Side-chain swaps in a minibinder against a 4Fe-4S protein

The target is a 4Fe-4S dicluster domain-containing protein from a Chloroflexota bacterium.

Target sequence: MKLIEISQSTCVGCRLCMEICSLVKEGECSATKARIRIFRDEEFGNNLVSLCIQCAEVYCIKSCRDNALTRHPETGAVLLDENLCTGCKACVTACPVGGISYHEEKGIIVKCDLCGGDPECVKVCSRGAITLKDTNFDSPDRRLFMRETGKLVRKLTNKKYQGKPVSEVIGIPGG

Starting binder: GKKILKILKDIIKKADPEDRKKIEKLANRLFKRNEYYVGDDKFMKNILIIIIKFLEKRRKKRQ

The predicted pose of the binder on its target:
């Protein structure tokens, strides 16, 4: 099956992926509505790509008490059933890479769904930092992405979400 | 890069007047944020893709 793979060191921070993602998912170009988020991290001197990669660990599925998250058998995407989601945010906390967000207006969570198997973010990544590859859920590169990105996001969870933007917690300069 | 800018200007010129300001804001943000990559043809083509899709979404909303 074809899944998104991310090279953090290849990303140049152009953020075109955020623009197209929010455009196709929400009808407008908005950083807060994109399922993919790009952060600059001065500690590492690199950009940090935060996105659900449809991982093998599926901590989101394991944490969901409403059984609202299931893997699509054809695309491999973990999909939300909006009718079952109560908005409890357990999966937001459980995702180690910050791949799940809360949608205040809908009262549910939102996440990458691979655009039905044809991700738009891949199409606008001129550097090849975001690619669609024929792979499996559990590869060394995918496990490494989950672990290393998870370290940065864990800094945020140690401080709790209250009152702090993600960029301040993980050392990415504001604005 | 100059050919793609010419195409973008033509697209803006042919857009509905109510969308023209929104497209100009989007394009300016994309170019200002990424001024060091403006000479890269792949990058410029991807900006065009985003702007064309934005126009398609705007047209569908009005229909």
């Amino acid at each position: 099956m074809k899944l998104i793979e991310i090279s953090q060191s290849t990303c140049v921070g152009c953020r075109l992926c955020m623009e197209i993602c929010s455009l196709v998912k929400e009808g407008e170009c908005s950083a807060t509505k994109a399922r993919i988020r790009i952060f600059r991290d001065e500690e590492f001197g690199n950009n940090l790509v935060s996105l659900c990669i449809q991982c093998a660990e599926v901590y989101c599925i394991k944490s969901c008490r409403d059984n609202a998250l299931t893997r699509h058998p054809e695309t491999g995407a973990v999909l939300l059933d909006e009718n079952l989601c109560t908005g409890c945010k357990a999966c937001v906390t459980a995702c180690p890479v910050g791949g799940i967000s809360y949608h205040e207006e809908k009262g549910i969570i939102v996440k990458c769904d691979l655009c039905g198997g044809d991700p738009e973010c891949v199409k606008v990544c001129s550097r090849g930092a975001i690619t669609l590859k024929d792979t499996n859920f559990d590869s060394p590169d995918r496990r490494l992405f989950m672990r290393e990105t998870g370290k940065l996001v864990r800094k945020l969870t140690n401080k709790k979400y209250q009152g702090k933007p993600v960029s301040e917690v993980i050392g990415i300069p504001g604005g | 890069g100059k050919k793609i800018l010419k195409i973008l200007k033509d697209i803006i010129k042919k857009a509905d007047p109510e969308d023209r300001k929104k497209i100009e804001k989007l394009a300016n943000r994309l170019f200002k944020r990424n001024e060091y990559y403006v000479g890269d043809d792949k990058f410029m083509k991807n900006i065009l893709i985003i702007i064309i899709k934005f126009l398609e979404k705007r047209r569908k909303k009005r229909q």

No binder here has been made or tested, and all structures and outcomes are computed predictions.

Would binding get stronger if the binder carried arginine in place of Leu30, tyrosine for Asn34, valine for Tyr37 and methionine for Asn46? Leu30, in helix 2, packs against the target's Glu19. In the following loop, Asn34 hydrogen-bonds to the target's Cys14 backbone and Tyr37 touches its Val12 and Arg127. Asn46, in helix 3, hydrogen-bonds to its Val124 backbone.

Result: No, predicted binding is far weaker. The binder finds no reliable placement, so no single swap can be blamed.

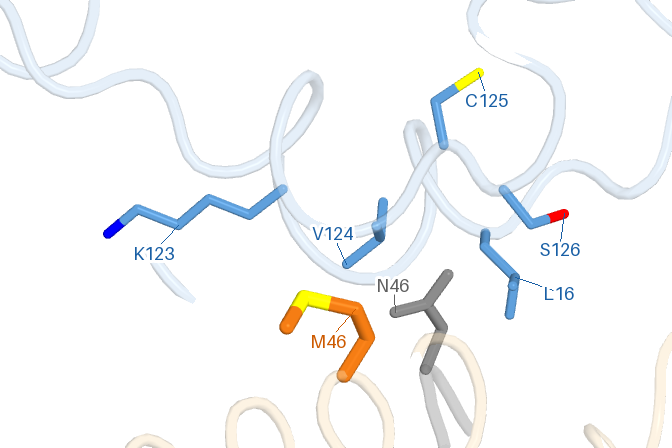
Methionine in place of Asn46 near the target's Lys123 and Val124, with the old side chain gray, the new one orange and target residues blue. Dashes in these pictures mark polar contacts in a single prediction; the text counts only contacts that most of the models share.

How is the bound state affected by phenylalanine in place of Tyr37, tyrosine for Asp40 and phenylalanine for Asn46? The loop residue Asp40 forms a salt bridge with the target's Arg127.

Result: The modelled complex is greatly destabilised, again without a dependable pose. Losing the salt bridge or crowding position 46 could be responsible.

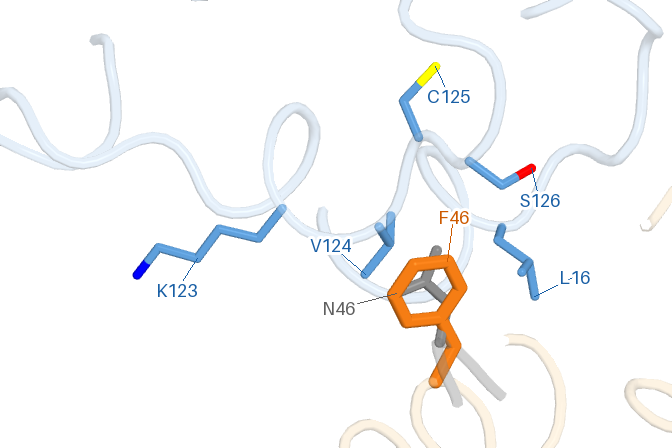
Phenylalanine in place of Asn46, with the target's Leu16 and Val124.

Is glycine in place of Asn46 a gain, a loss or neutral? Asparagine both rests against the target's Val124 and bonds to its backbone.

Result: A predicted gain, making this the best design so far. Gly46 only grazes the target, but the binder's Ile49 now reaches Val124, while Ile50 loses the target's Glu19. Removing the side chain may let helix 3 settle more comfortably.

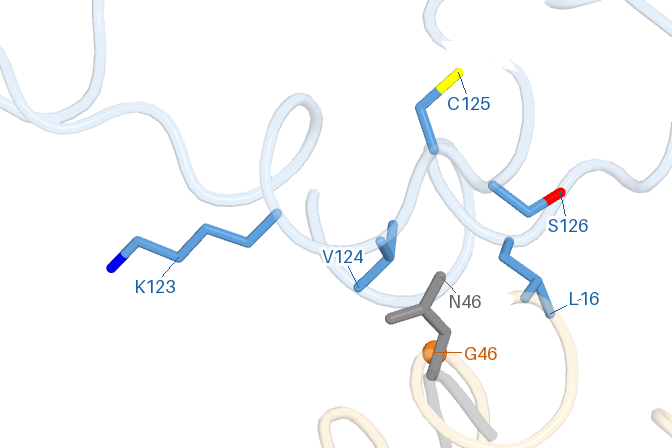
Glycine in place of Asn46, with the target's Leu16 and Val124.

Is tyrosine in place of Lys42 harmful or helpful? This helix 3 lysine lies against the target's Ser126.

Result: Harmful, by prediction, so lysine stays. Tyrosine touches the same serine, and the contacts do not explain the drop.

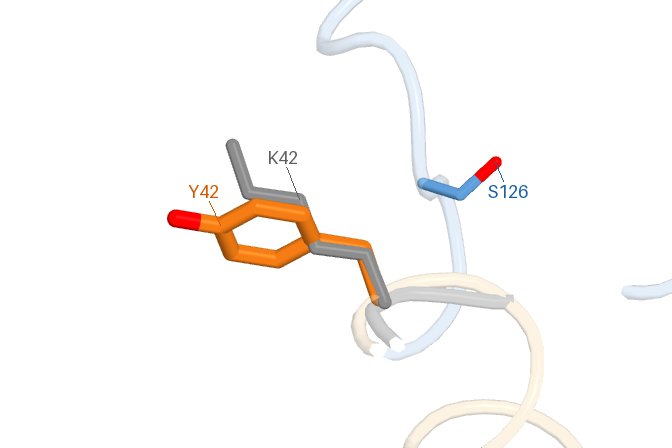
Tyrosine in place of Lys42, beside the target's Ser126.

Would glutamate in place of Leu30, with methionine for both Phe43 and Ile50, strengthen binding? Leu30 meets the target's Glu19. From helix 3, Phe43 covers the target's Cys14 and Leu16, and Ile50 its Leu16 and Ile20.

Result: No, binding is expected to weaken greatly. Glu30 sits near the like-charged Glu19, Met43 loses Leu16, Met50 makes only glancing contacts, and Asn34 loses its hydrogen bond. Repulsion and looser packing probably both contribute.

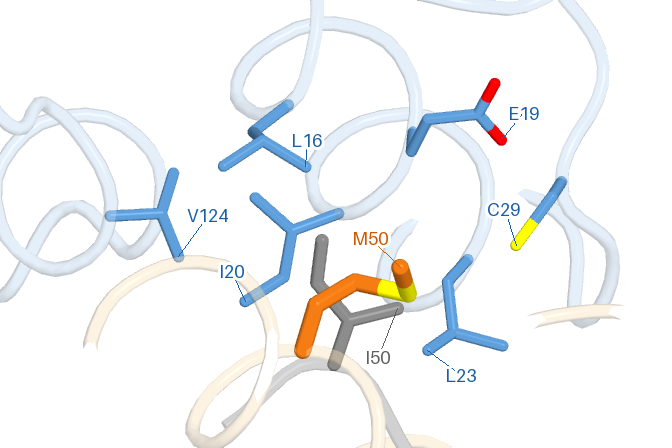
Methionine in place of Ile50, with the target's Leu16, Glu19 and Ile20.

What happens to the bound state with tyrosine in place of Arg29, lysine for Gly46 and tryptophan for Ile49? Arg29, in helix 2, forms a salt bridge with the target's Glu19. Gly46 skims the target's Val124, and Ile49, in helix 3, packs on its Lys123 and Val124.

Result: It is strongly destabilised in the model. Tyr29 hydrogen-bonds to Glu19 and Lys46 to the Lys123 backbone, but Trp49 scarcely makes contact. The new bonds may not repay the lost charge pair and added bulk.

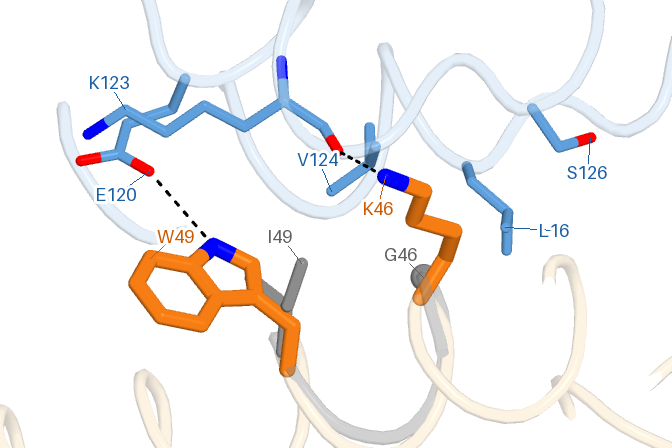
Lysine for Gly46 and tryptophan for Ile49, near the target's Lys123 and Val124.

Is it a gain, a loss or neutral to put methionine in place of Leu5, isoleucine for Leu30, arginine for Ile49 and leucine for Lys53? Leu5, in helix 1, has no lasting target contact. Lys53, in helix 3, touches the target's Ile20, Leu23 and Val24 and pairs with its Glu120.

Result: A computed gain, and all four swaps are carried forward. Ile30 adds the target's Leu16, and Leu53 keeps only Ile20. Arg49 takes over the Glu120 salt bridge and packs on Ile20, Lys123 and Val124, despite Lys123's like charge. Its long stem and charged tip plausibly suit this mixed surface, though no swap is isolated.

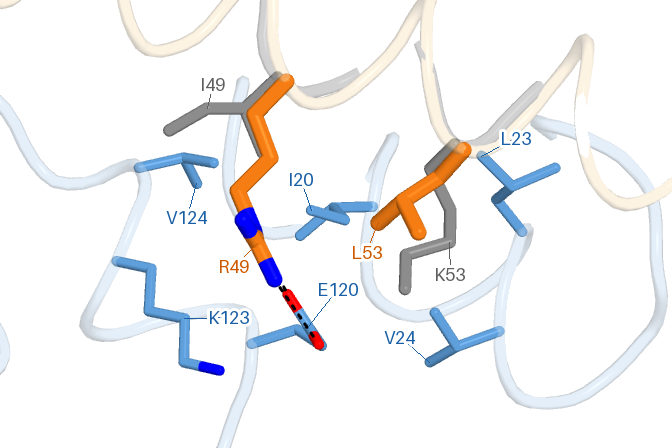
Leucine for Lys53 and arginine for Ile49, with the target's Ile20, Glu120 and Lys123.

Does it harm or help to have tryptophan in place of Phe43, methionine for Ile47 and tyrosine for Ile50? All three original helix 3 residues touch the target's Leu16.

Result: Neither, the prediction suggests, and the swaps are not kept. Tyr50 extends to the target's Glu19, Leu23 and Cys29, but Trp43, Met47 and Ile30 lose most or all contact with Leu16. These changes may cancel.

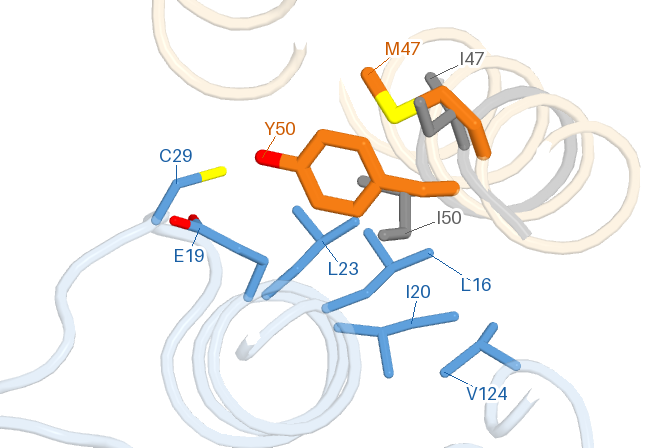
Tyrosine for Ile50 and methionine for Ile47, with the target's Leu16, Leu23 and Cys29.

Would binding strengthen with leucine in place of Ile30, serine for Arg33, leucine for Arg49 and isoleucine for Phe54? Arg33, in helix 2, lies against the target's Arg15 and pairs with its Glu19, while Arg49 pairs with its Glu120. Phe54, in helix 3, rests on its Leu23.

Result: No, predicted binding weakens. Leu30 and Ile54 preserve their contacts, but Ser33 loses touch and Leu49 cannot pair with Glu120. The missing salt bridges are the likeliest cause.

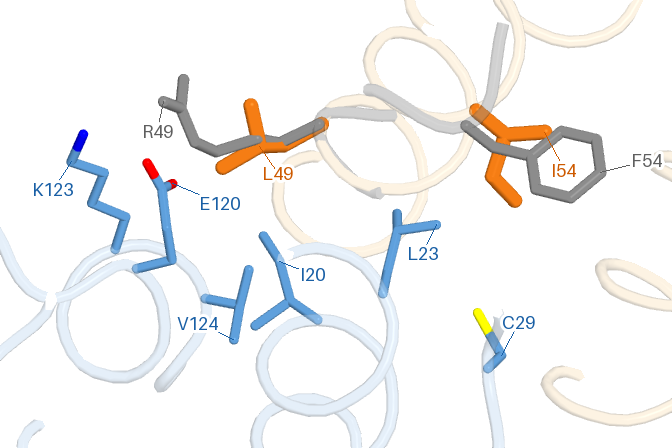
Leucine for Arg49 and isoleucine for Phe54, with the target's Leu23 and Glu120.

How does the bound state respond to alanine in place of Gly46, threonine for Ile47, isoleucine for Arg49 and valine for Ile50? Together these helix 3 positions face the target's Leu16, Ile20, Glu120 and Val124.

Result: The computed complex is greatly destabilised and the binder shifts. Ala46 and Ile49 make no steady contact, while Thr47 and Val50 just brush Leu16. The shorter side chains at 47, 49 and 50 probably leave too little to grip with.

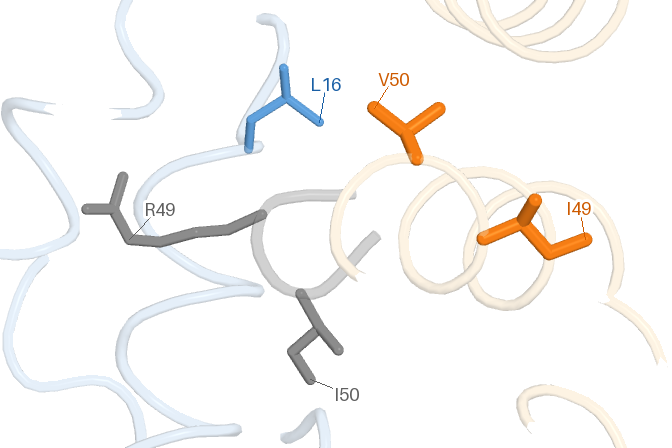
Valine for Ile50 and isoleucine for Arg49, with the target's Leu16 and the old binder laid onto the new pose.

Is phenylalanine in place of Tyr37, on its own, a gain, a loss or neutral? The loop tyrosine touches the target's Val12 and Arg127.

Result: Neutral, as predicted binding hardly moves, and tyrosine stays. Phe37 keeps Val12 but loses Arg127, suggesting that this contact and the hydroxyl contribute little.

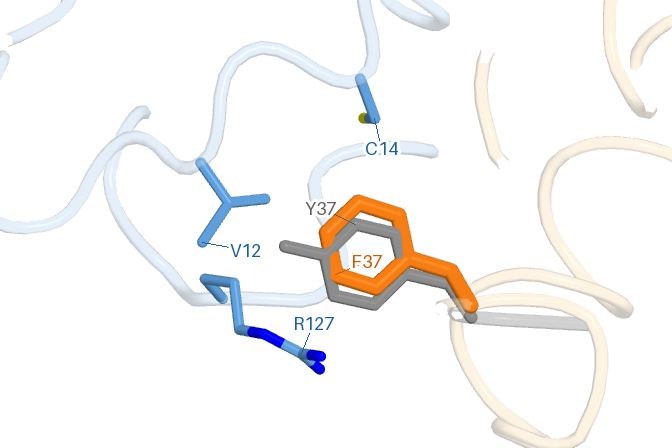
Phenylalanine in place of Tyr37, with the target's Val12 and Arg127.

Is leucine in place of Tyr37, with valine for Ile47 and alanine for Lys61, harmful or helpful? Tyr37 meets the target's Val12 and Arg127, and Ile47 its Leu16. Lys61, late in helix 3, has no regular partner.

Result: Helpful, in the model, and this becomes the best design so far. Val47 retains Leu16. Leu37 touches the target only lightly, but the binder's Tyr36 gains a hydrogen bond to the Val12 backbone. The loop may seat better, though the credit cannot be divided.

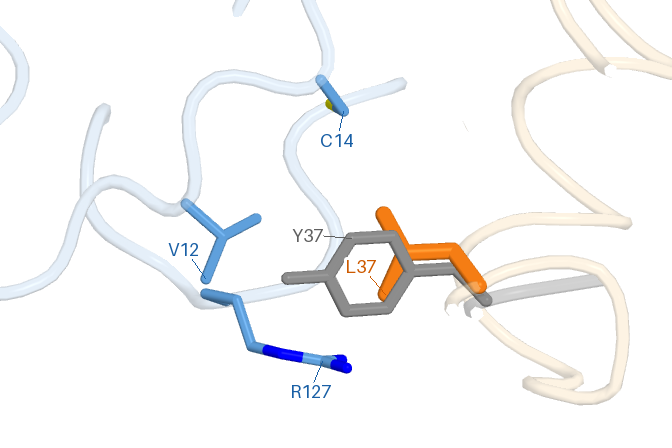
Leucine in place of Tyr37, with the target's Val12, Cys14 and Arg127.

Would binding improve with serine in place of Gly1, arginine for Glu24, glycine for Tyr36 and tyrosine for Phe54? Gly1, at the chain's start, and Glu24, in helix 2, make no steady contact. Tyr36 bonds to the target's Val12, and Phe54 covers its Leu23.

Result: No, predicted binding stays about the same, and nothing is carried forward. Tyr54 still covers Leu23. Gly36 gives up the hydrogen bond, which therefore seems dispensable.

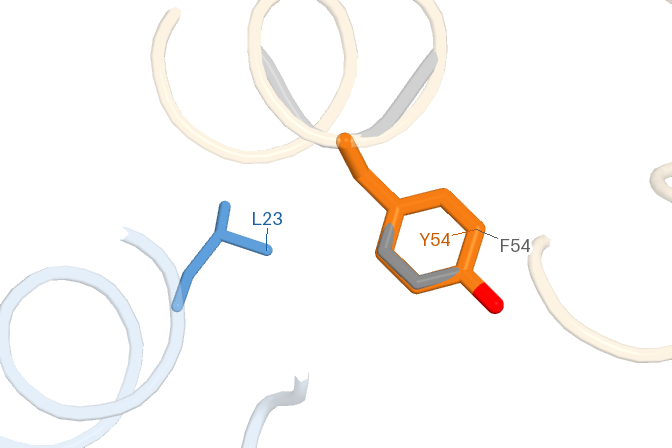
Tyrosine in place of Phe54, beside the target's Leu23.

What is the impact on the bound state of glutamate in place of Ile30, Asp40 and Lys42, plus leucine for Phe43? On the target, Ile30 touches Leu16 and Glu19, Asp40 pairs with Arg127, Lys42 meets Ser126, and Phe43 spans Cys14 and Leu16.

Result: The modelled complex is destabilised. Glu30 again brings negative charge near Glu19, Glu40 loses the salt bridge despite keeping its charge, and Leu43 misses Cys14. Any of these could be costly.

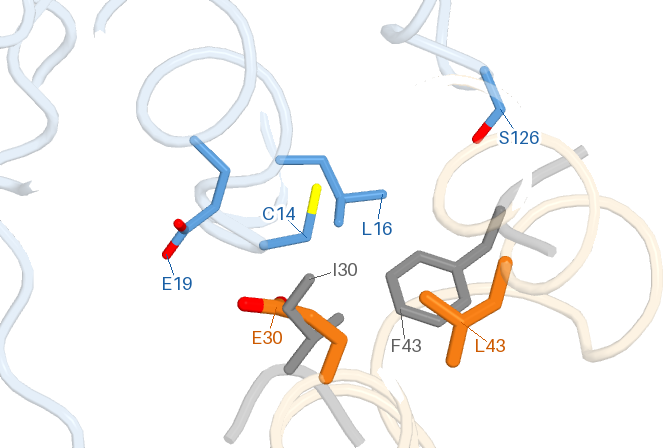
Glutamate for Ile30 and leucine for Phe43, with the target's Cys14, Leu16 and Glu19.

Is arginine in place of Lys6, with alanine for Ile11 and valine for Lys57, a gain, a loss or neutral? The first two, in helix 1, have no lasting target contact. Lys57, in helix 3, lies across the target's Leu23 and Val24.

Result: A predicted loss. The binder adopts a different pose, with Val57 against the target's Cys14. Shortening Lys57 may remove an anchor, or Ala11 may loosen the binder's own fold.

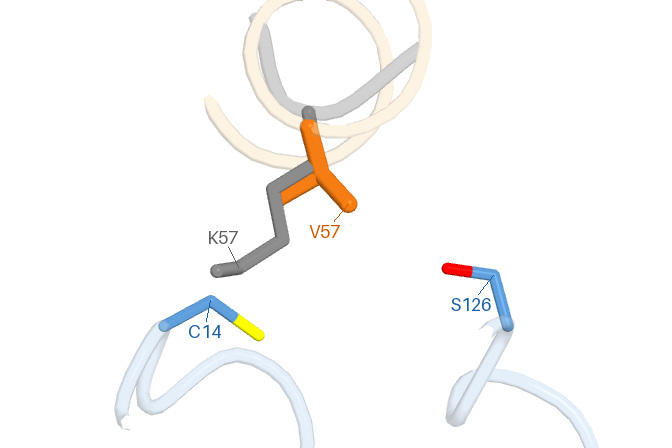
Valine in place of Lys57, with the target's Cys14 and Ser126 and the old binder laid onto the new pose.

Does lysine in place of Arg29, with tyrosine for Asn34, valine for Ile50 and tyrosine for Phe54, harm or help? On the target, Arg29 pairs with Glu19, Asn34 bonds to Cys14, Ile50 spans Leu16 and Ile20, and Phe54 meets Leu23.

Result: It does great harm to predicted binding. Lys29 keeps its salt bridge, and Tyr34 hydrogen-bonds to the target's Gly13, Cys14 and Arg15. However, Val50 loses Leu16, and the binder's Ile30 and Arg33 lose their hold on Glu19. The bulkier Tyr34 may displace helix 2.

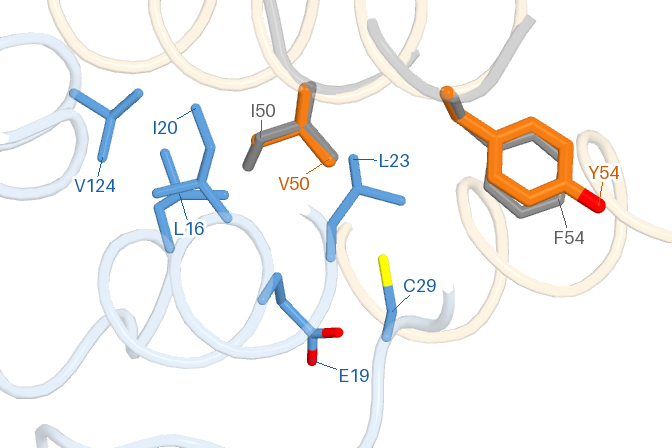
Valine for Ile50 and tyrosine for Phe54, with the target's Leu16, Ile20 and Leu23.

The best design overall carries Met5, Ile30, Leu37, Gly46, Val47, Arg49, Leu53 and Ala61. It is predicted to bind far better than the starting binder, with a confidently modelled interface.

Final binder: GKKIMKILKDIIKKADPEDRKKIEKLANRIFKRNEYLVGDDKFMKGVLRIIILFLEKRRKARQ

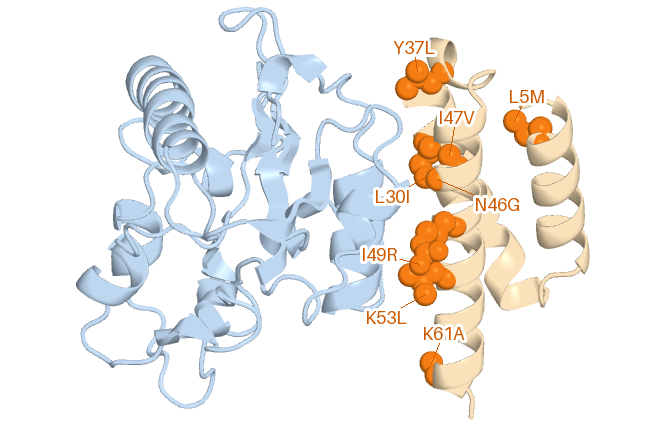
The whole final complex, with the target pale blue, the binder pale orange and side chains that differ from the start as orange spheres.

The predictions favor a binder that covers the target's Leu16, Ile20 and Leu23 with hydrophobic side chains, here Ile30, Phe43, Val47, Ile50, Leu53 and Phe54, flanked by Lys57's long stem. Around that patch they favor charge pairs: the binder's Arg29 and Arg33 with the target's Glu19, Arg49 with its Glu120, and Asp40 with its Arg127. Binder position 46 does best as glycine, and position 34 as an asparagine bonding to the target's Cys14 backbone. Positions 36, 37 and 54 appear more tolerant.

The predictions argue against tyrosine at binder position 42 and, less certainly because the swaps came in groups, against charge at 30, tyrosine at 34, bulk at 46, valine at 50 and removing the salt bridges.